# Mutating a minibinder against an Mth938-like domain protein

Target, an Mth938-like domain-containing protein from Gammaproteobacteria: MKFSQETFSDANYIHAYDSQAIVVRDKNNLELHKLHTDLILTAGQIITDWKINQIFDIPVSDIDFLMSLDPEVLIITTGSNHHFLPPQLLVQFSEKSIGVECMSLGAACRTYNLLIAEGRRVVLLASFD

Starting minibinder, 63 residues: RRLPRLAGLDDRQLRDALRARGDAFQRDDDDESQRFDPSDPEDANVFRVVRRYVVERRRAEAR

Modelled complex:
Amino acid sequence: MKFSQETFSDANYIHAYDSQAIVVRDKNNLELHKLHTDLILTAGQIITDWKINQIFDIPVSDIDFLMSLDPEVLIITTGSNHHFLPPQLLVQFSEKSIGVECMSLGAACRTYNLLIAEGRRVVLLASFD
Amino acid sequence: RRLPRLAGLDDRQLRDALRARGDAFQRDDDDESQRFDPSDPEDANVFRVVRRYVVERRRAEAR
Repeated sequence: MKFSQETFSDANYIHAYDSQAIVVRDKNNLELHKLHTDLILTAGQIITDWKINQIFDIPVSDIDFLMSLDPEVLIITTGSNHHFLPPQLLVQFSEKSIGVECMSLGAACRTYNLLIAEGRRVVLLASFD
Repeated sequence: RRLPRLAGLDDRQLRDALRARGDAFQRDDDDESQRFDPSDPEDANVFRVVRRYVVERRRAEAR
């Protein structure tokens, strides 16, 4: 498991990750949460009862929910598999000036922490299967 | 002294900063993954996204 060396405390940060889990340091109590199911992570929220595969079916309510989190960029990682989002979904996010980036798990975790540290509004969608 | 924020860096400075920080998750100084390597797809992707959403975003906001 690879571990973060940063000590920032004003946001949810990824403490560690491997192919099976992401460990998040909770901004409110600084406790570590090992998360091994589909999740949404932002500076202020840890959401674990949402299934990432729904974004590929594109239900309108899931799109509205993601936009309600006010992201500047949506980072998507699906474990060892890479998925292309449908072009019409990408257009919808682009029309709202929301970037969409599909990344490997390691790249996604590293990028999330770097962007959060720079004050960017990031929504991370992660799946481990 | 505070570390420079990434938002004001050019491409060379950004690569140097990412290498110097050890990519947040590096904990082993002997690990080759601690060096920024443009031929490594993960490093290239991290660099590209940080440049786009931090460096380029800050320049657009300043205009």

The site spans target strands and a helix that carries Ala107, Arg110, Leu114 and Glu118. The binder meets it mainly with two helices, joined by a loop. All structures and mutation effects here are computed, not measured. Each trial mutates the reference, the best design so far.

## Trial 1: serine 33 to glutamine, glutamine 34 to leucine

Neither binder loop residue has a steady target contact. Swapping in both mutations gives a stronger predicted binder, which becomes the reference. The pose shifts: Gln33 lies against target Tyr17 and hydrogen bonds to its backbone and to target Arg110, while Leu34 rests on target Ile14 and His15. The pair probably gives the loop an anchor.

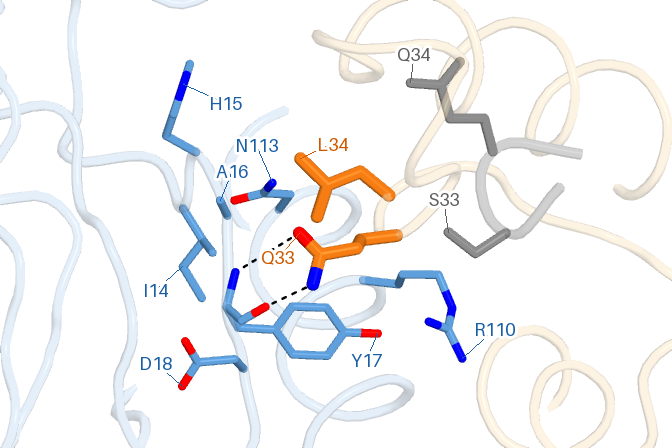
Serine 33 to glutamine and glutamine 34 to leucine near target Ile14, His15, Tyr17 and Arg110, with old side chains gray, new ones orange and target residues blue. These views use one predicted model apiece and draw its polar contacts as dashes; some don't hold up in repeat predictions, and the text doesn't count them.

## Trial 2: alanine 24 to serine, glutamine 26 to lysine

In the binder's first helix, Ala24 grazes target Ser4 and Phe8, and Gln26 has no steady contact. Once these mutations are in, predicted binding is looser. Ser24 holds no contact, and Lys26 only brushes target His15 and Ala16. The likely cost is a shifted pose that takes binder Phe25 off target Phe8 and Tyr13.

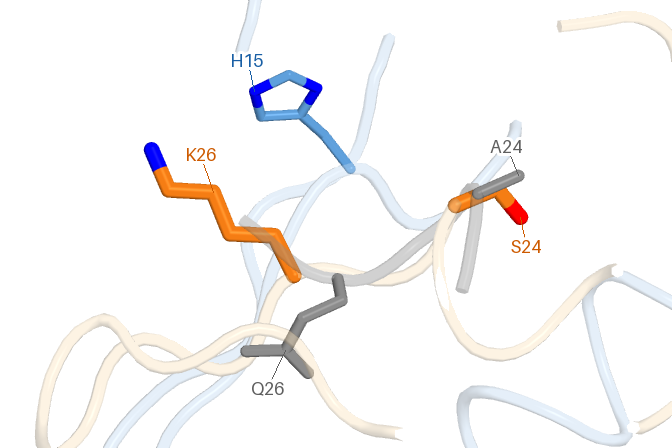
Alanine 24 to serine and glutamine 26 to lysine, with target His15.

## Trial 3: arginine 58 to aspartate

Arg58, in the binder's second helix, hydrogen bonds to the backbone of target Glu118 and sits near the like-charged target Arg120. The model says the mutation leaves the interface about as strong, so the reference stays. Asp58 forms a salt bridge with Arg120, perhaps just offsetting the lost hydrogen bond.

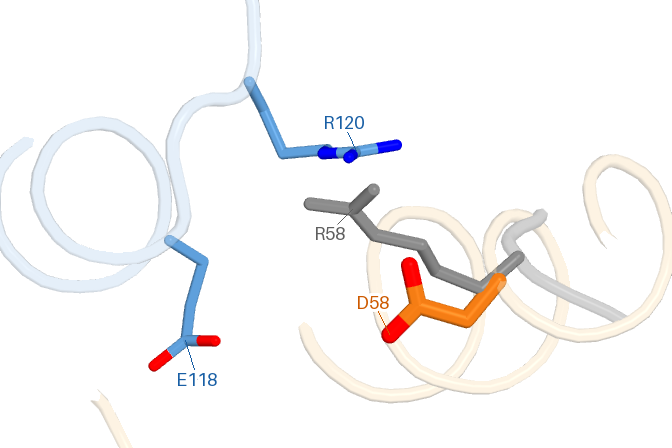
Arginine 58 to aspartate, with target Glu118 and Arg120.

## Trial 4: asparagine 45 to glutamine

Asn45, in the binder's second helix, makes only glancing contact with target Met103. The predicted outcome is a loss of affinity. The longer Gln45 lies against Met103 and hydrogen bonds to the backbone of target Cys102. However, the pose shifts and binder Arg21 and Phe25 lose contacts, which may outweigh the local gain.

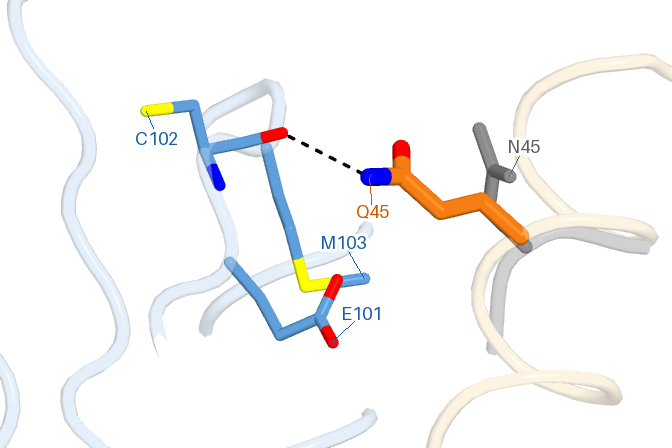
Asparagine 45 to glutamine, with target Glu101, Cys102 and Met103.

## Trial 5: aspartate 30 to proline

Asp30, in the binder's loop, has no lasting target contact. Swapping in proline leaves a weaker predicted binder. Pro30 makes no contact either, but the pose moves and binder Phe25 leaves target Phe8 and Tyr13. Proline's constrained backbone may reshape the loop.

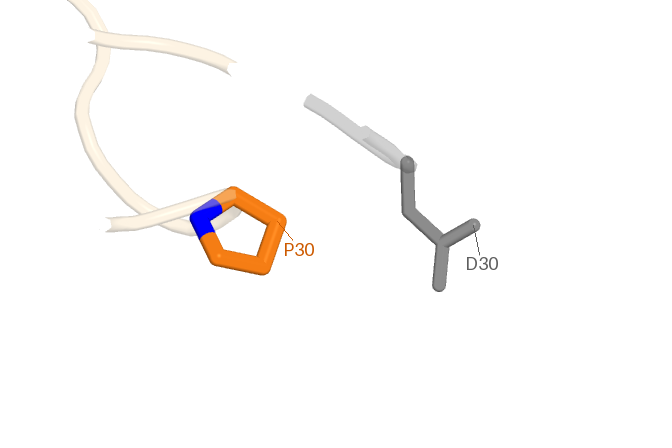
Aspartate 30 to proline, with no target residue close enough to draw.

## Trial 6: valine 46 to alanine, alanine 62 to arginine

In the binder's second helix, Val46 rests on target Ala107, while Ala62 has no steady contact. With both mutations, the binder is expected to bind more loosely. Ala46 only skims target Met103 and Thr111, binder Val49 loses Met103, and Arg62 finds no partner. Thinner nonpolar packing is a plausible cause, though the mutations are not separated.

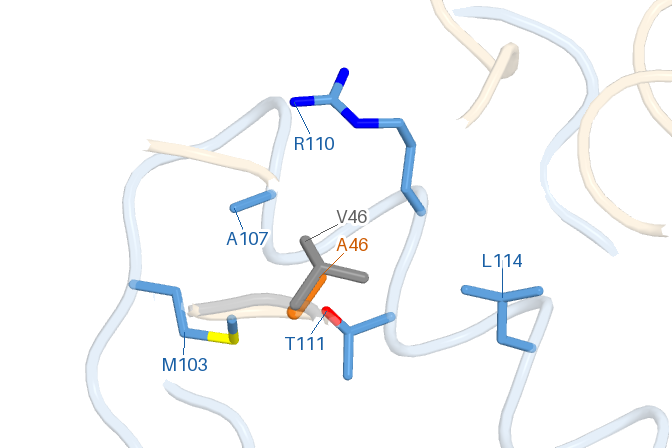
Valine 46 to alanine, with target Met103, Ala107 and Thr111.

## Trial 7: aspartate 23 to valine

Asp23, in the binder's first helix, holds no target contact. The model says valine weakens the interface. Val23 has no partner either, so local contacts do not explain the result. Elsewhere, binder Arg21 loses target Leu114 and binder Phe25 loses target Tyr13.

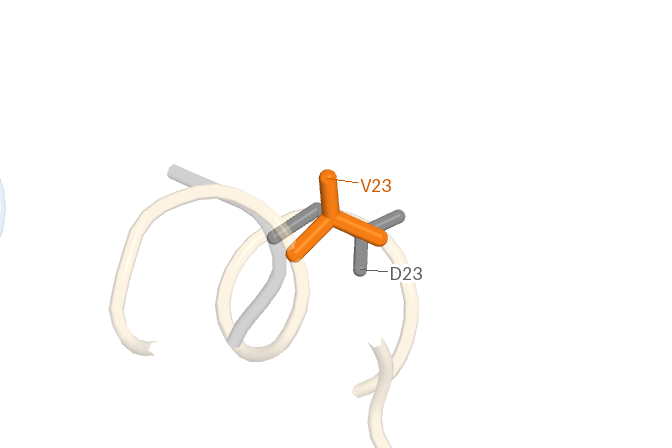
Aspartate 23 to valine, with no target residue near enough to draw.

## Trial 8: arginine 35 to aspartate, tyrosine 53 to valine

The binder's loop residue Arg35 brushes target Arg110. Tyr53, in its second helix, covers target Val73, Gly99 and Glu101 and hydrogen bonds to the last. The predicted outcome is a large loss of affinity. Asp35 has no contact, and in a shifted pose Val53 meets target Val73, Leu115 and Arg120. Losing the broad aromatic ring may matter, as may the charge reversal.

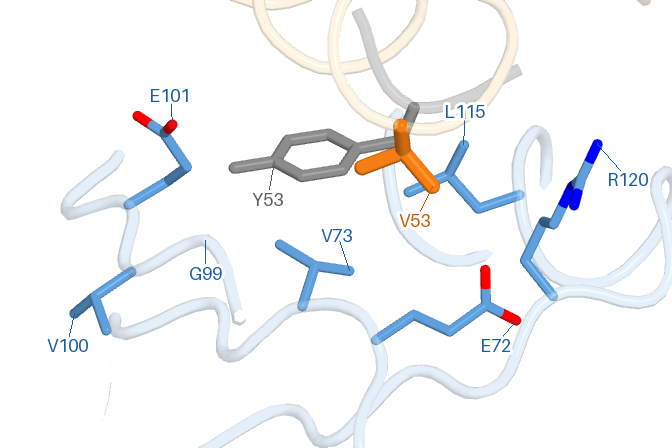
Tyrosine 53 to valine, with target Val73, Gly99, Glu101, Leu115 and Arg120.

## Trial 9: leucine 18 to phenylalanine, glutamate 42 to tyrosine

Leu18, in the binder's first helix, sits against target Leu114, and Glu42, in the second, hydrogen bonds to target Ser104. Swapping in both aromatics gives a much weaker predicted binder. Each keeps its neighbor, but the hydrogen bond goes and the pose shifts, possibly because of the added bulk.

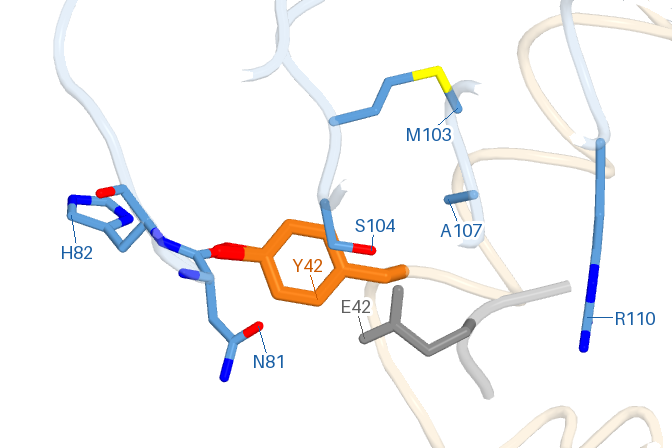
Glutamate 42 to tyrosine, with target Met103, Ser104 and Arg110.

## Trial 10: leucine 6 to asparagine, valine 54 to tryptophan

Leu6, in the binder's opening loop, touches target Glu118 and hydrogen bonds to it through the backbone. Val54, in the second helix, contacts target Glu118 and Arg120. With both mutations, predicted binding is much as before, and the reference stays. Asn6 lets go, Trp54 keeps Glu118, and binder Tyr53 trades target Gly99 and Glu101 for Leu115. A new salt bridge from binder Arg58 to Glu118 may help balance the losses.

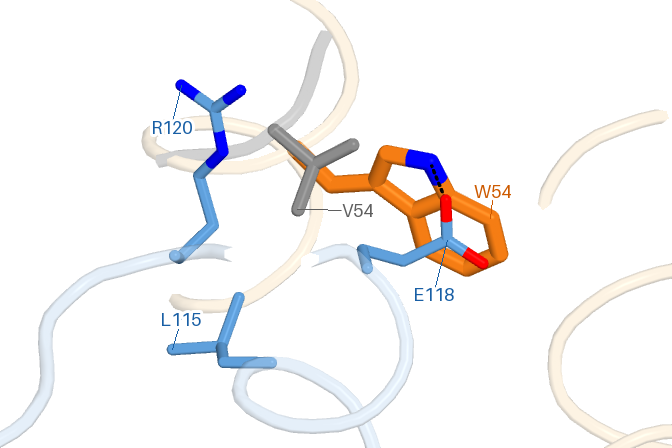
Valine 54 to tryptophan, with target Leu115, Glu118 and Arg120.

## Trial 11: glutamine 33 to glycine

Binder Gln33 ties the loop to target Tyr17 and Arg110. The model says glycine weakens the interface. Gly33 keeps neither contact, the pose shifts, and binder Leu34 loses target His15. This single mutation suggests that the glutamine side chain itself helps anchor the loop.

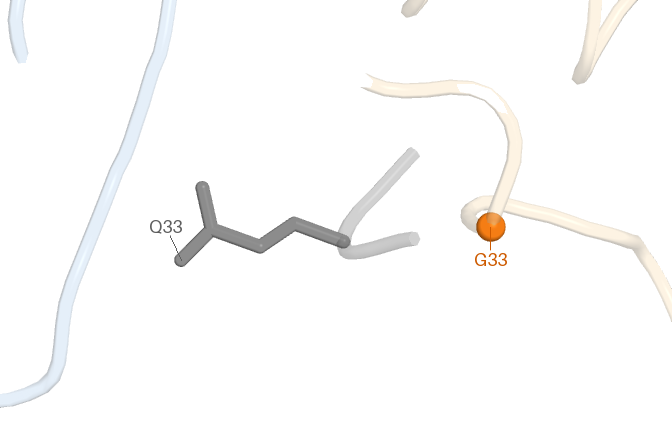
Glutamine 33 to glycine, with no target residue close enough to draw.

## Trial 12: arginine 21 to lysine, glutamine 26 to alanine

In the binder's first helix, Arg21 lies on target Leu114 and forms a salt bridge with target Glu118, while Gln26 has no partner. The predicted outcome is essentially unchanged affinity, and the reference stays. Lys21, also long and positive, preserves both interactions, and Ala26 adds none, which probably explains the tie.

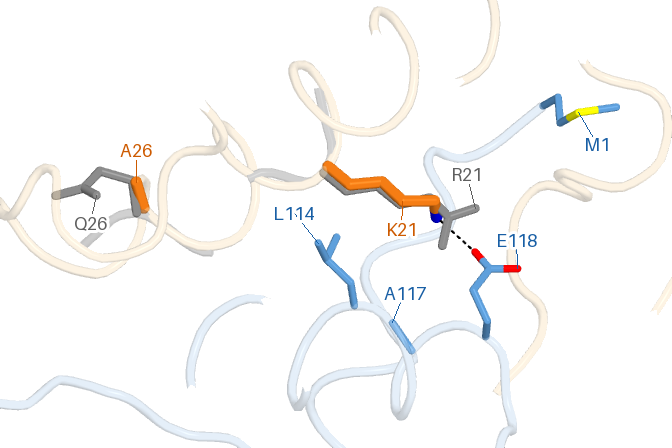
Arginine 21 to lysine and glutamine 26 to alanine, with target Leu114, Ala117 and Glu118.

## Trial 13: valine 46 to aspartate

Binder Val46 sits against target Ala107. Swapping in aspartate leaves a far weaker predicted binder, and the model cannot place it reliably on the target. Burying a charge against this nonpolar spot is probably costly.

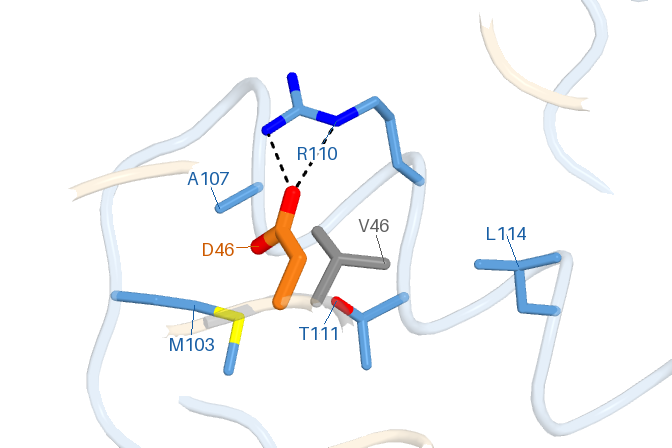
Valine 46 to aspartate, with target Met103, Ala107 and Arg110.

## Trial 14: aspartate 29 to serine, asparagine 45 to glutamine

Asp29, ending the binder's first helix, has no steady contact, and binder Asn45 grazes target Met103. Once both mutations are in, predicted binding is tighter, and this design becomes the reference. Ser29 touches target His15 and hydrogen bonds to its backbone, while Gln45 again engages target Cys102 and Met103. Binder Asp31 and Leu34 settle on target Ala16 and Tyr17, respectively. Since Gln45 alone scored lower in trial 4, the gain appears to need Ser29, by itself or in combination.

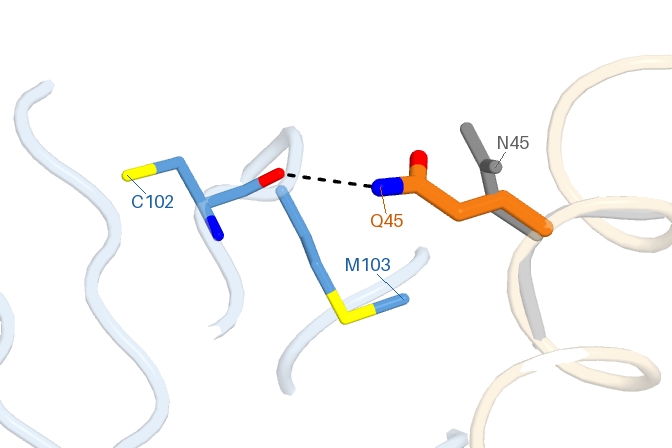
Asparagine 45 to glutamine, with target Cys102 and Met103.

## Trial 15: leucine 6 to lysine, arginine 35 to glutamate

In the binder's loops, Leu6 rests on target Glu118 and Arg35 skims target Arg110. The model says these mutations greatly weaken the interface. Neither new residue holds a contact, and the pose shifts. Trial 8 also makes position 35 acidic, which hints at a shared cause without isolating it.

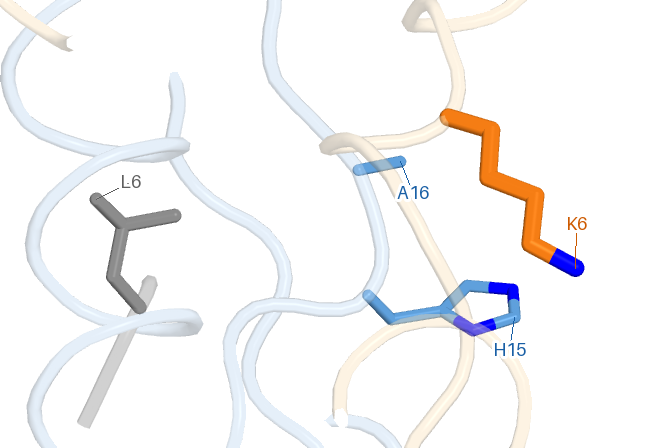
Leucine 6 to lysine, with target His15 and Ala16.

## Trial 16: arginine 2 to tyrosine, glutamine 45 to lysine

Arg2, near the binder's N-terminus, has no partner, while binder Gln45 engages target Cys102 and Met103. The predicted outcome is about the same affinity, so the reference stays. Tyr2 remains free, and Lys45 reproduces both contacts, probably because it too is a long hydrogen bond donor.

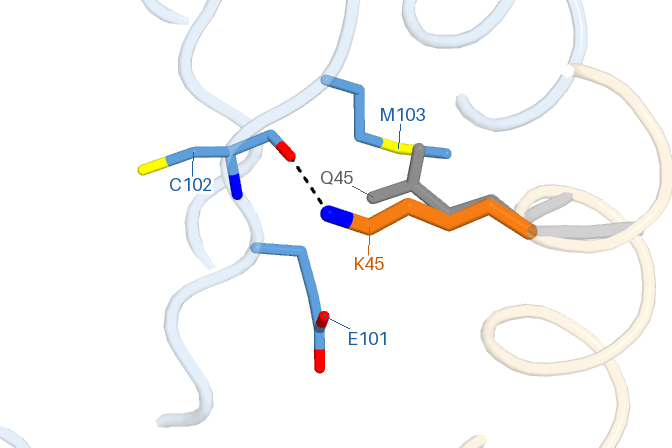
Glutamine 45 to lysine, with target Glu101, Cys102 and Met103.

## Trial 17: glutamine 33 to asparagine, aspartate 43 to arginine

Binder Gln33 grips target Tyr17, and Asp43, in the second helix, forms a salt bridge with target Arg110. Swapping in both mutations gives a much weaker predicted binder. Both positions lose their contacts, the pose shifts, and binder Ser29 leaves target His15. Asparagine may be too short, and Arg43 may be repelled by Arg110.

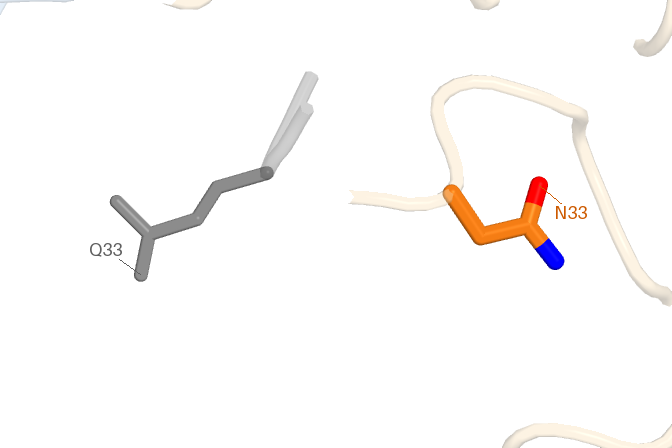
Glutamine 33 to asparagine, with no target residue near enough to draw.

## Trial 18: arginine 21 to leucine

Binder Arg21 contacts target Leu114 and pairs with target Glu118. With leucine in place, the binder is predicted to bind more tightly and becomes the reference. Leu21 gives up the salt bridge but covers Leu114 and target Ala117, which binder Phe25 now reaches too. Nonpolar packing seems worth more here than the charge pair.

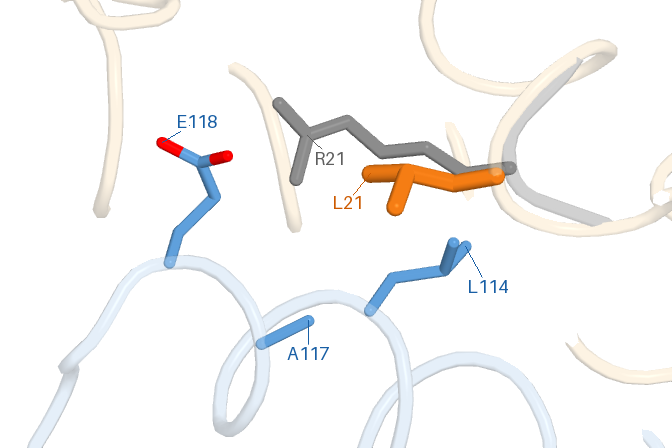
Arginine 21 to leucine, with target Leu114, Ala117 and Glu118.

## Trial 19: arginine 52 to glutamate

Arg52, in the binder's second helix, forms a salt bridge with target Glu101. The model says the mutation leaves interface strength about level, and the reference stays. Glu52 has no steady partner, so the bridge seems dispensable, perhaps offset by a new contact between binder Val46 and target Thr111.

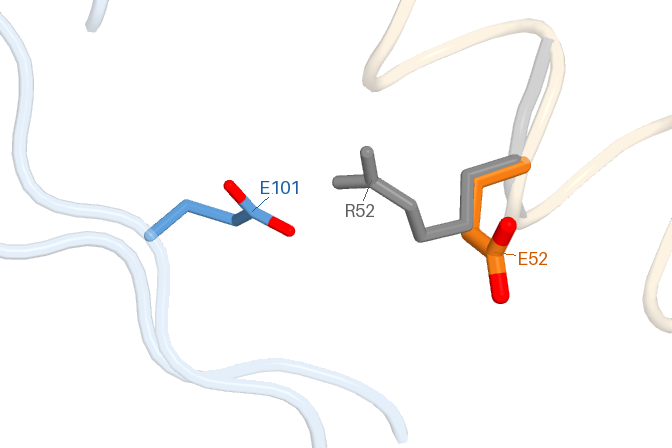
Arginine 52 to glutamate, with target Glu101.

## The final design

The best design overall comes from trial 18: RRLPRLAGLDDRQLRDALRALGDAFQRDSDDEQLRFDPSDPEDAQVFRVVRRYVVERRRAEAR

It carries Leu21, Ser29, Gln33, Leu34 and Gln45. Its modelled interface is confident, and it is predicted to bind far better than the start.

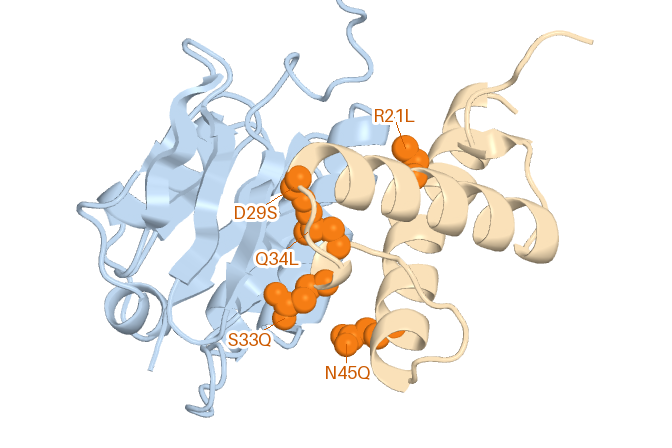
The final complex, with the target pale blue, the binder pale orange and side chains that differ from the start as orange spheres.

## What this target wants from a binder

The predictions favor nonpolar side chains against the target helix: binder Leu18 and Leu21 on Leu114, with Leu21 also reaching Ala117, and Val46 on Ala107. Two binder aromatics extend the interface, Phe25 over target Phe8 and Tyr13, and Tyr53 over target Val73, Gly99 and Glu101.

They also favor hydrogen bonds to the target backbone, from binder Ser29 to His15 and from Gln33 to Tyr17, with Leu34 alongside. With Ser29 present, binder position 45 accepts glutamine or lysine. Binder Glu42 and Asp43 complement target Arg110, whereas charge at binder positions 52 and 58 matters little.

The predictions argue against aspartate at binder position 46, a shorter side chain at 33, proline at 30 and valine at 23. Evidence against an acid at 35, arginine at 43, small residues at 46 and 53, or aromatics at 18 and 42 comes only from paired mutations. Many disfavored designs pull binder Phe25 off target Tyr13, so even mutations away from the contact surface deserve a check of the whole pose.